The target is a THD domain-containing protein from Euteleosteomorpha.

Target sequence: MSFKRLKRDQGSSRAVASFLQLTASSIKQLETKGNIAVIPWTVSVQHGKAITQKENRIVVQEDGYYLVFGQVLFKSPSIVMGHIIQSWGHAGAAATSTELLRCLQEMPGETPTNTCYTAGVVQLHQGDELELVIPFRPQALISMDADSTFFGVIQLN

Starting minibinder sequence: SREGKTIRERLRDQLAFAEDYVAEHGDAPVARLVEAIKAILASDEDPERERYVALDDGGRPVPIN

The predicted pose of the binder on its target:
């Protein structure tokens, strides 16, 4: 099983390994812009060159299909919490964003912690910038632990 | 490669990569990603022709639109 996976020649094909994963960091603070919370990300995994980080955004360098994923662990006492992964076209300069993925989770009343995970395949264009945001709850309490709050993209070439 | 692979075939390639990554590094976020890819592949929905769905914490599909 794992021996078969070791037969894949790492680095011989550009299509196999373009992968960027960002995680939260316990030494960073959540940022707020109006009704939107933005997580200051740290790179935890980076392979290939088709997916790069620009501040708190992920930038794709090639047209194509990508698997996008994100998780936030919420600690807020609100009834419903969630996050949105959105894209900005025109090399990040678009006037409006496009919602790619949305995650909503009911929070337990007695233990107000829950994860909200989303993943999906989306078509992106060279220069698109992806961003994970927490709308509605600018005072959201979230875990900044790297294993609990993360955001990433894998190229599907 | 653009060798006519379907999106499902491409997802299987990345599942193998992600499984190798977890086996080597034990990364919890990549382990969760492995489960997400498996759930997408287990779905009867065609990832190419239909809107791709996100999975919530319980593994249920949610619309991406």
């Amino acid at each position: 099983m794992s021996f078969k996976r070791l037969k894949r020649d790492q680095g011989s094909s550009r299509a196999v390994a373009s992968f960027l994963q960002l995680t939260a960091s316990s030494i960073k603070q959540l940022e707020t812009k109006g009704n939107i919370a933005v997580i200051p990300w740290t790179v935890s995994v980076q392979h290939g060159k088709a997916i790069t980080q620009k501040e708190n955004r992920i930038v794709v360098q090639e047209d194509g299909y990508y698997l996008v994923f994100g998780q936030v662990l919420f600690k807020s006492p609100s009834i419903v919490m969630g996050h949105i992964i959105q894209s900005w076209g025109h090399a990040g300069a678009a006037a409006t964003s496009t919602e790619l993925l949305r995650c909503l989770q009911e929070m337990p009343g007695e233990t107000p912690t829950n994860t909200c995970y989303t993943a999906g395949v989306v078509q992106l264009h060279q220069g698109d910038e992806l961003e994970l945001v927490i709308p509605f709850r600018p005072q959201a309490l979230i875990s900044m632990d790297a294993d609990s709050t993360f955001f990433g993209v894998i190229q599907l070439n | 490669s653009r060798e006519g692979k379907t999106i499902r075939e491409r997802l299987r390639d990345q599942l193998a990569f992600a499984e190798d990554y977890v086996a080597e590094h034990g990364d919890a976020p990549v382990a969760r990603l492995v489960e997400a890819i498996k759930a997408i592949l287990a779905s009867d929905e065609d990832p190419e022709r239909e809107r791709y769905v996100a999975l919530d914490d319980g593994g249920r599909p949610v619309p991406i639109n």

All structures and binding outcomes described here were computed rather than measured.

## Trial 1: I40L

The replacement I40L, in the binder's second helix, left predicted affinity about the same. Isoleucine only grazed target L67, and so did leucine, suggesting that side-chain branching mattered little at so marginal a contact. The starting design remained the incumbent, the best design so far.

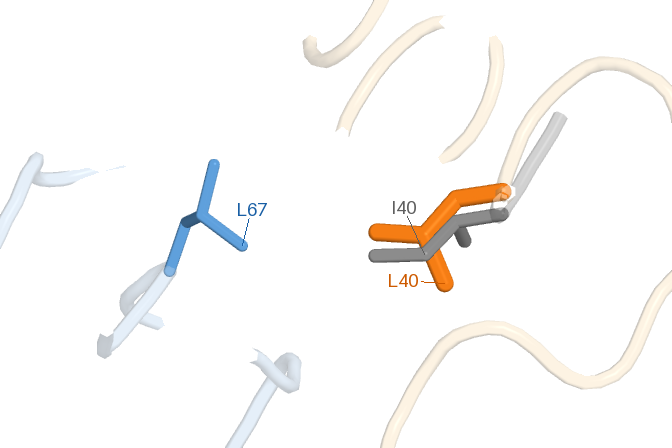
I40L beside target L67, with the old side chain in gray, the new one in orange and the target residue in blue. These views use one predicted model apiece and draw its polar contacts as dashes; the text goes by what most predictions agree on, which may be fewer bonds.

## Trial 2: S1D

With S1D at the binder's N-terminus, predicted affinity was essentially unchanged. Serine had brushed target N157, whereas aspartate found no lasting partner. The binder shifted and its R10 settled against N157, without evident benefit, and the replacement was not kept.

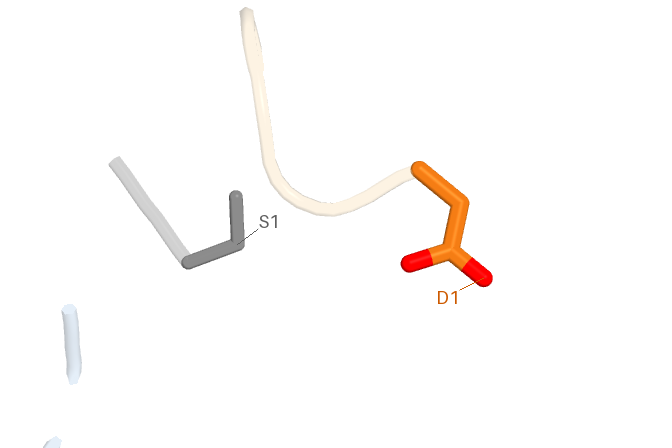
S1D, with the old binder laid onto the new pose and no target residue near enough to draw.

## Trial 3: D57A

The loop variant D57A was predicted to bind about as well as the incumbent. A glancing contact with target Q105 gave way to an equally faint one with T115, while binder F17 picked up target V16. The acidic group appeared dispensable, but removing it offered no advantage, so the incumbent stayed.

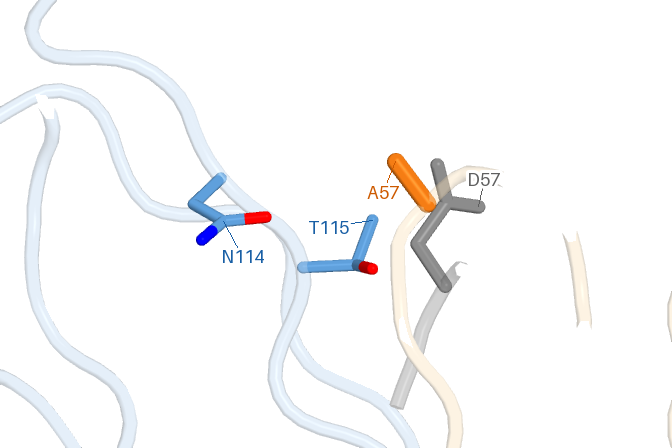
D57A near target N114 and T115, with the old binder laid onto the new pose.

## Trial 4: P29Y

After P29Y, near the start of the second helix, predicted affinity fell sharply. Proline had nestled against target Q21, D147 and F150. The variant could not be placed reliably on the target, so its contacts are unknown. A bulky aromatic ring may simply not have fitted where the compact proline did.

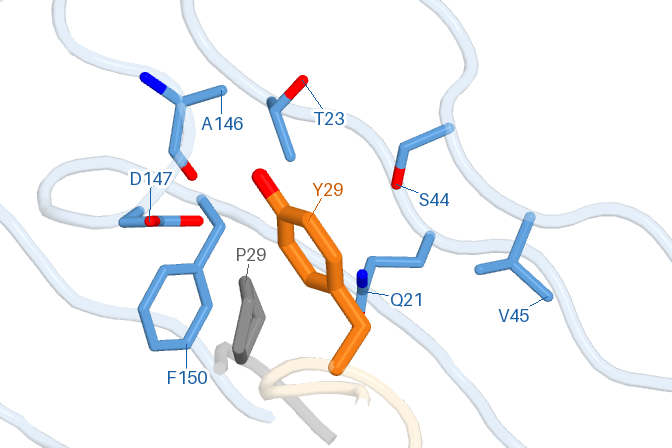
P29Y, laid onto the earlier design's pose, among target residues including Q21, D147 and F150.

## Trial 5: F17I

In the first helix, F17I made little difference to predicted affinity. Phenylalanine had rested on target F19, while isoleucine lay against target V16 in a shifted pose. Binder L33 also lost touch with F19. These particular hydrophobic contacts seemed exchangeable, and the incumbent kept its phenylalanine.

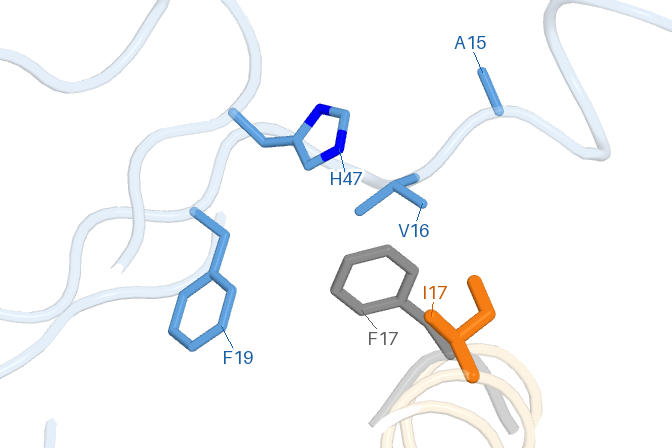
F17I with target A15, V16, F19 and H47.

## Trial 6: I37P

The variant carrying I37P, within the second helix, was predicted to bind far worse. Proline still met target L67, as isoleucine had, but the pose moved. Binder D27 lost its hydrogen bond to target Q21, and binder A28 and P29 parted from target D147 and Q21, respectively. New contacts from binder F17 and Y21 did not compensate. Proline lacks the amide hydrogen needed in mid-helix, so it probably distorted this one, whereas a first turn, where P29 sat, accepts it readily.

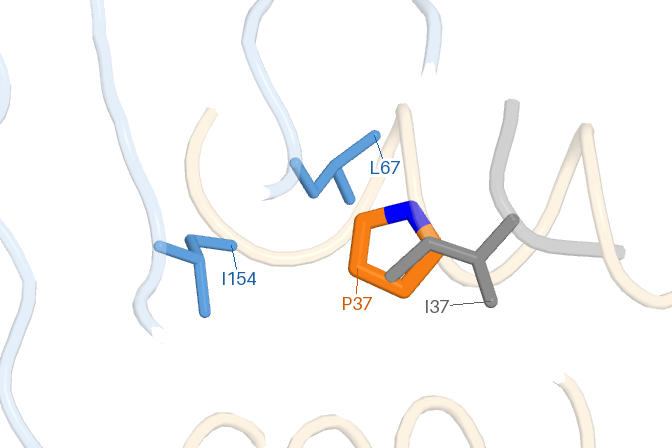
I37P with target L67 and I154.

## Trial 7: E48L

With E48L, in the loop after the second helix, predicted affinity rose. Glutamate had made no stable contact, but leucine packed against target Y65 and V121. The pose adjusted, and binder R10 gained contact with target N157. An aromatic ring and a valine offer a largely nonpolar surface, which leucine could plausibly cover without the cost of burying a charge. This variant became the incumbent.

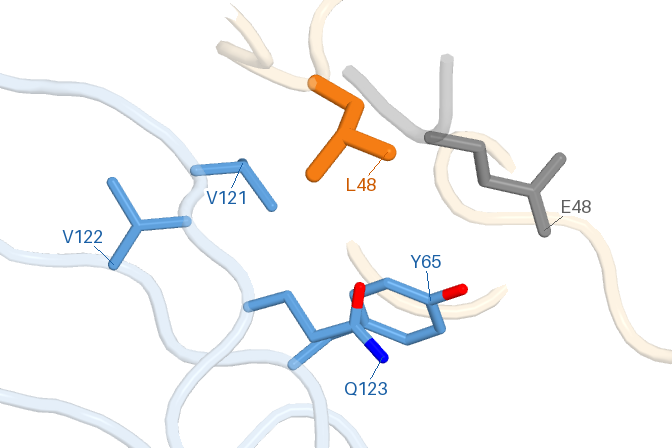
E48L with target Y65, V121, V122 and Q123, the old binder laid onto the new pose.

## Trial 8: G58I

Predicted affinity held roughly steady after the loop replacement G58I. Glycine had no persistent contact, and isoleucine only skimmed target I36, P135 and F136. Binder R49 gained a hydrogen bond to the backbone of target A119. The added side chain probably buried too little surface to matter, and it was not carried forward.

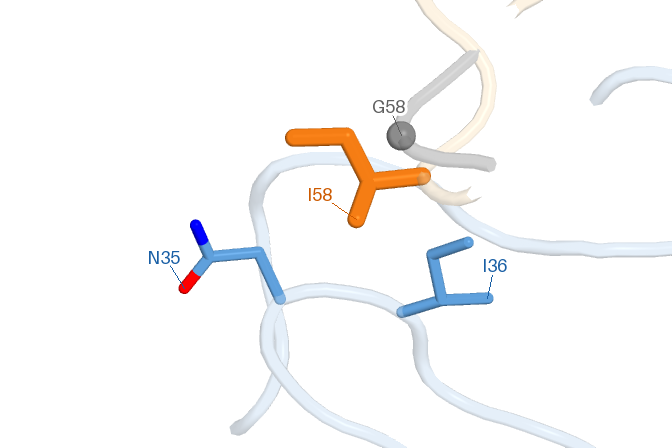
G58I near target N35 and I36.

## Trial 9: L33W

L33W, in the middle of the second helix, caused a large decrease in predicted affinity. Leucine had lain against target L67, F69 and I154. Tryptophan kept the last two but lost L67, and binder P29 came away from target D147. Although the patch is hydrophobic, the indole ring may have been too large to let the helix seat properly.

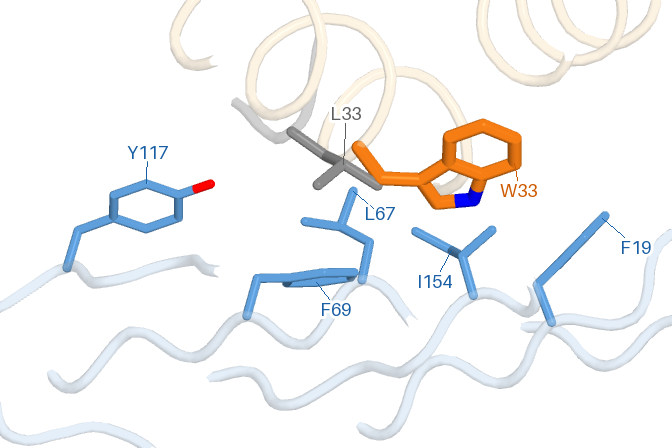
L33W among target F19, L67, F69, Y117 and I154.

## Trial 10: L48V

Shortening the loop leucine through L48V left predicted affinity near that of the incumbent. Valine held on to target Y65 but no longer reached V121, while binder R49 formed a hydrogen bond to the backbone of target A119. A smaller nonpolar residue thus seemed adequate here, though the incumbent retained leucine.

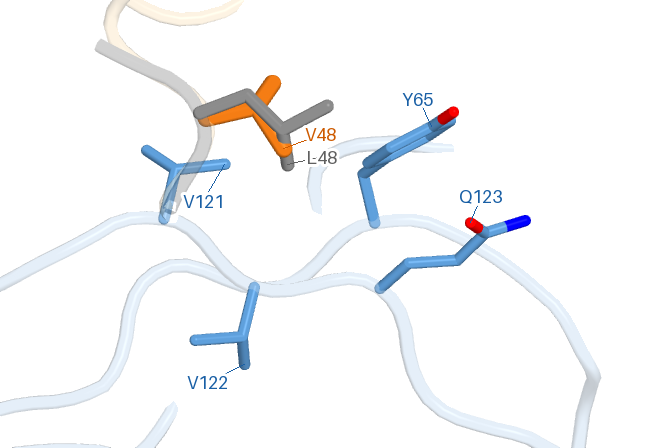
L48V with target Y65, V121, V122 and Q123.

## Trial 11: S1T and A54N

Together, S1T at the N-terminus and A54N in the binder's strand produced no clear change in predicted affinity. Threonine gave up serine's faint contact with target N157. In a shifted pose, N54 formed a backbone-to-backbone hydrogen bond with target Y117, where alanine had lacked a steady contact. Such a bond does not require an asparagine side chain. Neither replacement was kept.

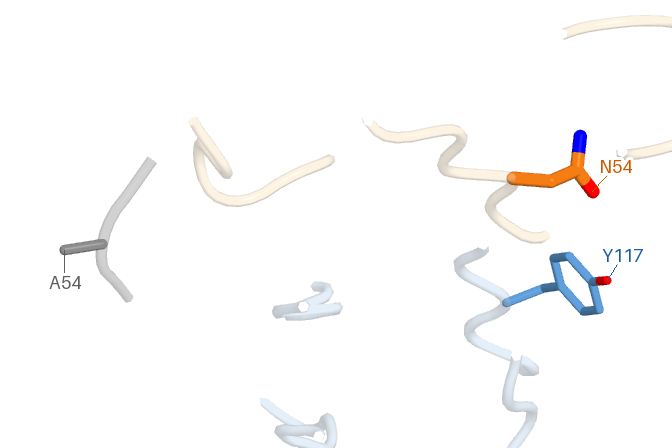
A54N beside target Y117, with the old binder laid onto the new pose.

## Trial 12: A28E and P29M

Predicted affinity decreased when A28E and P29M were combined at the start of the second helix. Glutamate lost alanine's contact with target D147, perhaps through repulsion between the two acids. Methionine kept proline's partners and added target T23 and A146. The pose shifted, bringing new contacts for binder R49, Y52 and L55 but separating binder R32 from target F150. Wider contact did not make a better design, and the loss could not be assigned to either replacement alone.

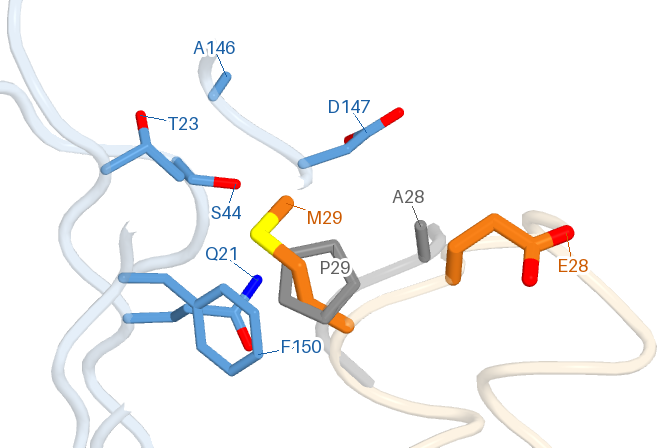
A28E and P29M with target residues including Q21, T23, A146, D147 and F150.

## Trial 13: L33I

With L33I in the second helix, the design was predicted to bind worse. Isoleucine retained target F69 and I154 but exchanged L67 for F19. As the binder moved, its L11 reached target L67, but hydrogen bonds from binder R10 to the target L156 backbone and from binder D27 to target Q21 disappeared. Since leucine and isoleucine are the same size, shape was the likely cause: isoleucine branches closer to the backbone.

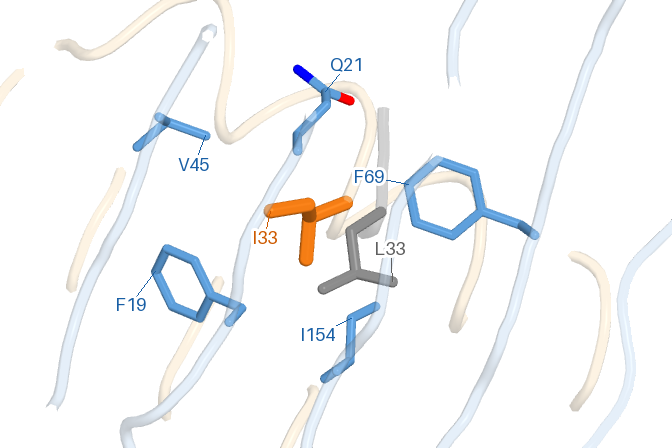
L33I with target F19, Q21, V45, F69 and I154, the old binder laid onto the new pose.

## Trial 14: L11M and L33I

When L11M in the first helix accompanied L33I, predicted affinity fell steeply. Methionine preserved leucine's contacts with target V121 and L156, but I33 held only target F69, losing L67 and I154. L33I had already been unfavorable alone. The larger drop suggested that methionine aggravated the poor fit, although its own contacts did not show how.

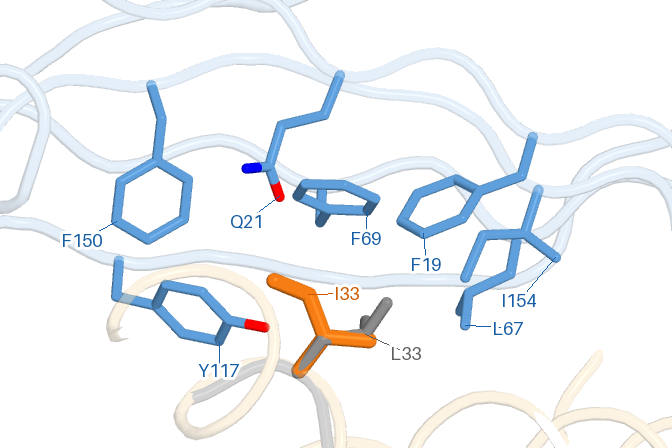
L33I among target residues including L67, F69 and I154.

## Trial 15: D13I and V30Y

The pair D13I and V30Y, in the first and second helices respectively, was predicted to bind much worse. Position 13 had no regular target partner before or after. Tyrosine kept valine's contact with target F19 and extended to V16, but the pose changed: binder F17 lost F19, and binder R10 lost its hydrogen bond to the target L156 backbone. Tyrosine may have crowded F17, though an effect of D13I could not be excluded.

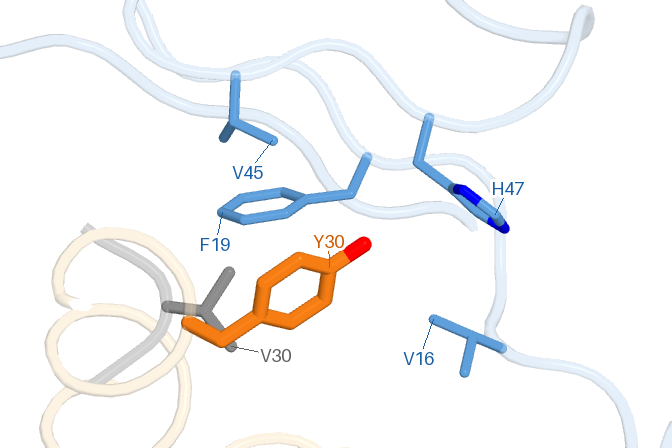
V30Y with target V16, F19, V45 and H47, the old binder laid onto the new pose.

## Trial 16: F17L and Y52M

Combining F17L in the first helix with Y52M in the strand greatly decreased predicted affinity. In the incumbent, F17 lay against target V16, F19 and H47, while Y52 had no consistent contact. No dependable pose emerged for the variant, so contacts could not explain the result. The earlier tolerance of F17I hinted at Y52M or the combination, but neither replacement was tested alone.

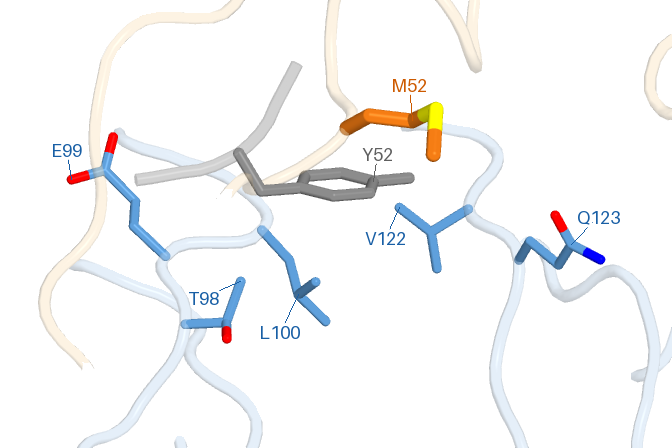
Y52M, laid onto the earlier design's pose, near target T98, E99, L100, V122 and Q123.

## Trial 17: R32S and P47N

R32S in the second helix and P47N in the following loop brought a large fall in predicted affinity. Serine kept arginine's contact with target Y117 but lost F150, and asparagine lost proline's light touch on target V121. The pose shifted, and binder L48 left target Y65 and V121. Serine may have offered the aromatic rings too little surface, or the loop may have needed proline to position L48.

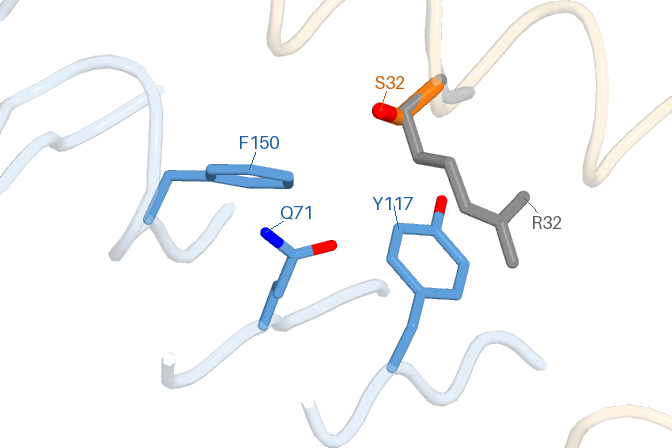
R32S with target Q71, Y117 and F150.

## Trial 18: R32V and L55G

R32V in the second helix and L55G just after the strand increased predicted affinity. Valine contacted both target Y117 and F150, as arginine had, suggesting that nonpolar surface mattered more there than charge. Leucine at 55 had made no steady contact, whereas glycine lightly touched target Q105, N114 and T115.

In the shifted pose, binder D56 packed against target N114 and formed hydrogen bonds with N114 and T115. Glycine's flexibility may have let the loop approach, but neither replacement could be credited alone. Both entered the incumbent.

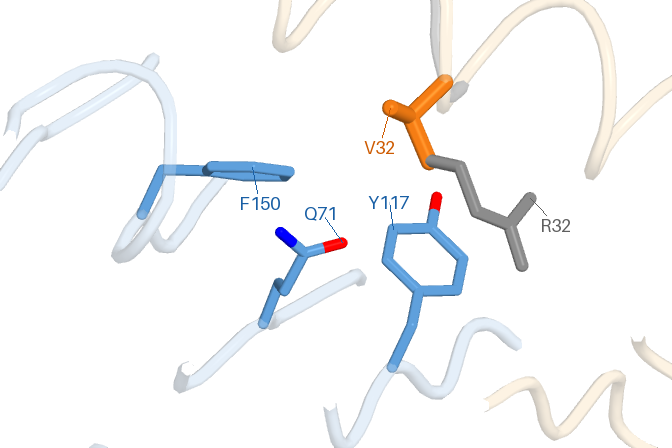
R32V with target Q71, Y117 and F150.

## What the predictions favor

The best design overall carried R32V, E48L and L55G. It was predicted to bind better than the starting design, with a confidently modelled interface.

Final sequence: SREGKTIRERLRDQLAFAEDYVAEHGDAPVAVLVEAIKAILASDEDPLRERYVAGDDGGRPVPIN

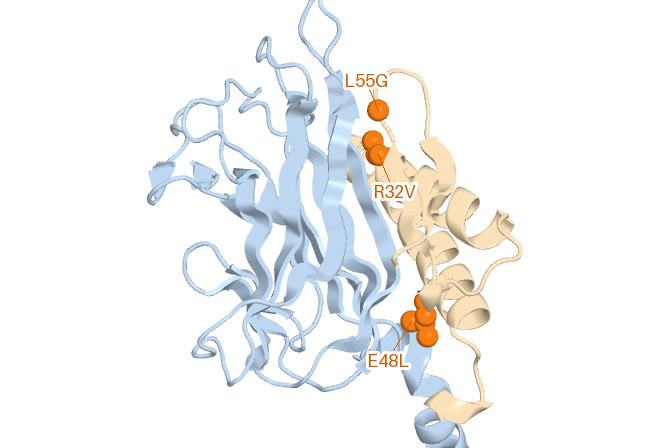
The final complex, with the target in pale blue, the binder in pale orange and the side chains that differ from the start as orange spheres.

The predictions favor closely fitting nonpolar side chains across the target's strands. From the binder's first helix, I7 and L11 cover target Y65, V121 and L156. From the second, P29 sits against target Q21, D147 and F150, V30 against F19, L33 against F19, L67 and F69, and I37 against L67. Binder position 32 appears to need enough nonpolar surface to span target Y117 and F150, while position 48 prefers leucine or valine to glutamate beside target Y65.

Hydrogen bonds border this core, from binder R10 to the target L156 backbone and from binder D27 to target Q21. Binder Y52 and A54 pair backbone to backbone with target A119 and Y117, and binder D56 engages target N114 and T115, possibly helped by glycine at 55.

The predictions disfavor tyrosine at binder position 29, tryptophan or isoleucine at 33, and proline at 37. Paired replacements also cast doubt, less directly, on an acid at 28, a large ring at 30, serine at 32 and the loss of binder P47 or Y52. Changes at the fringe positions 1, 40, 57 and 58 offered little.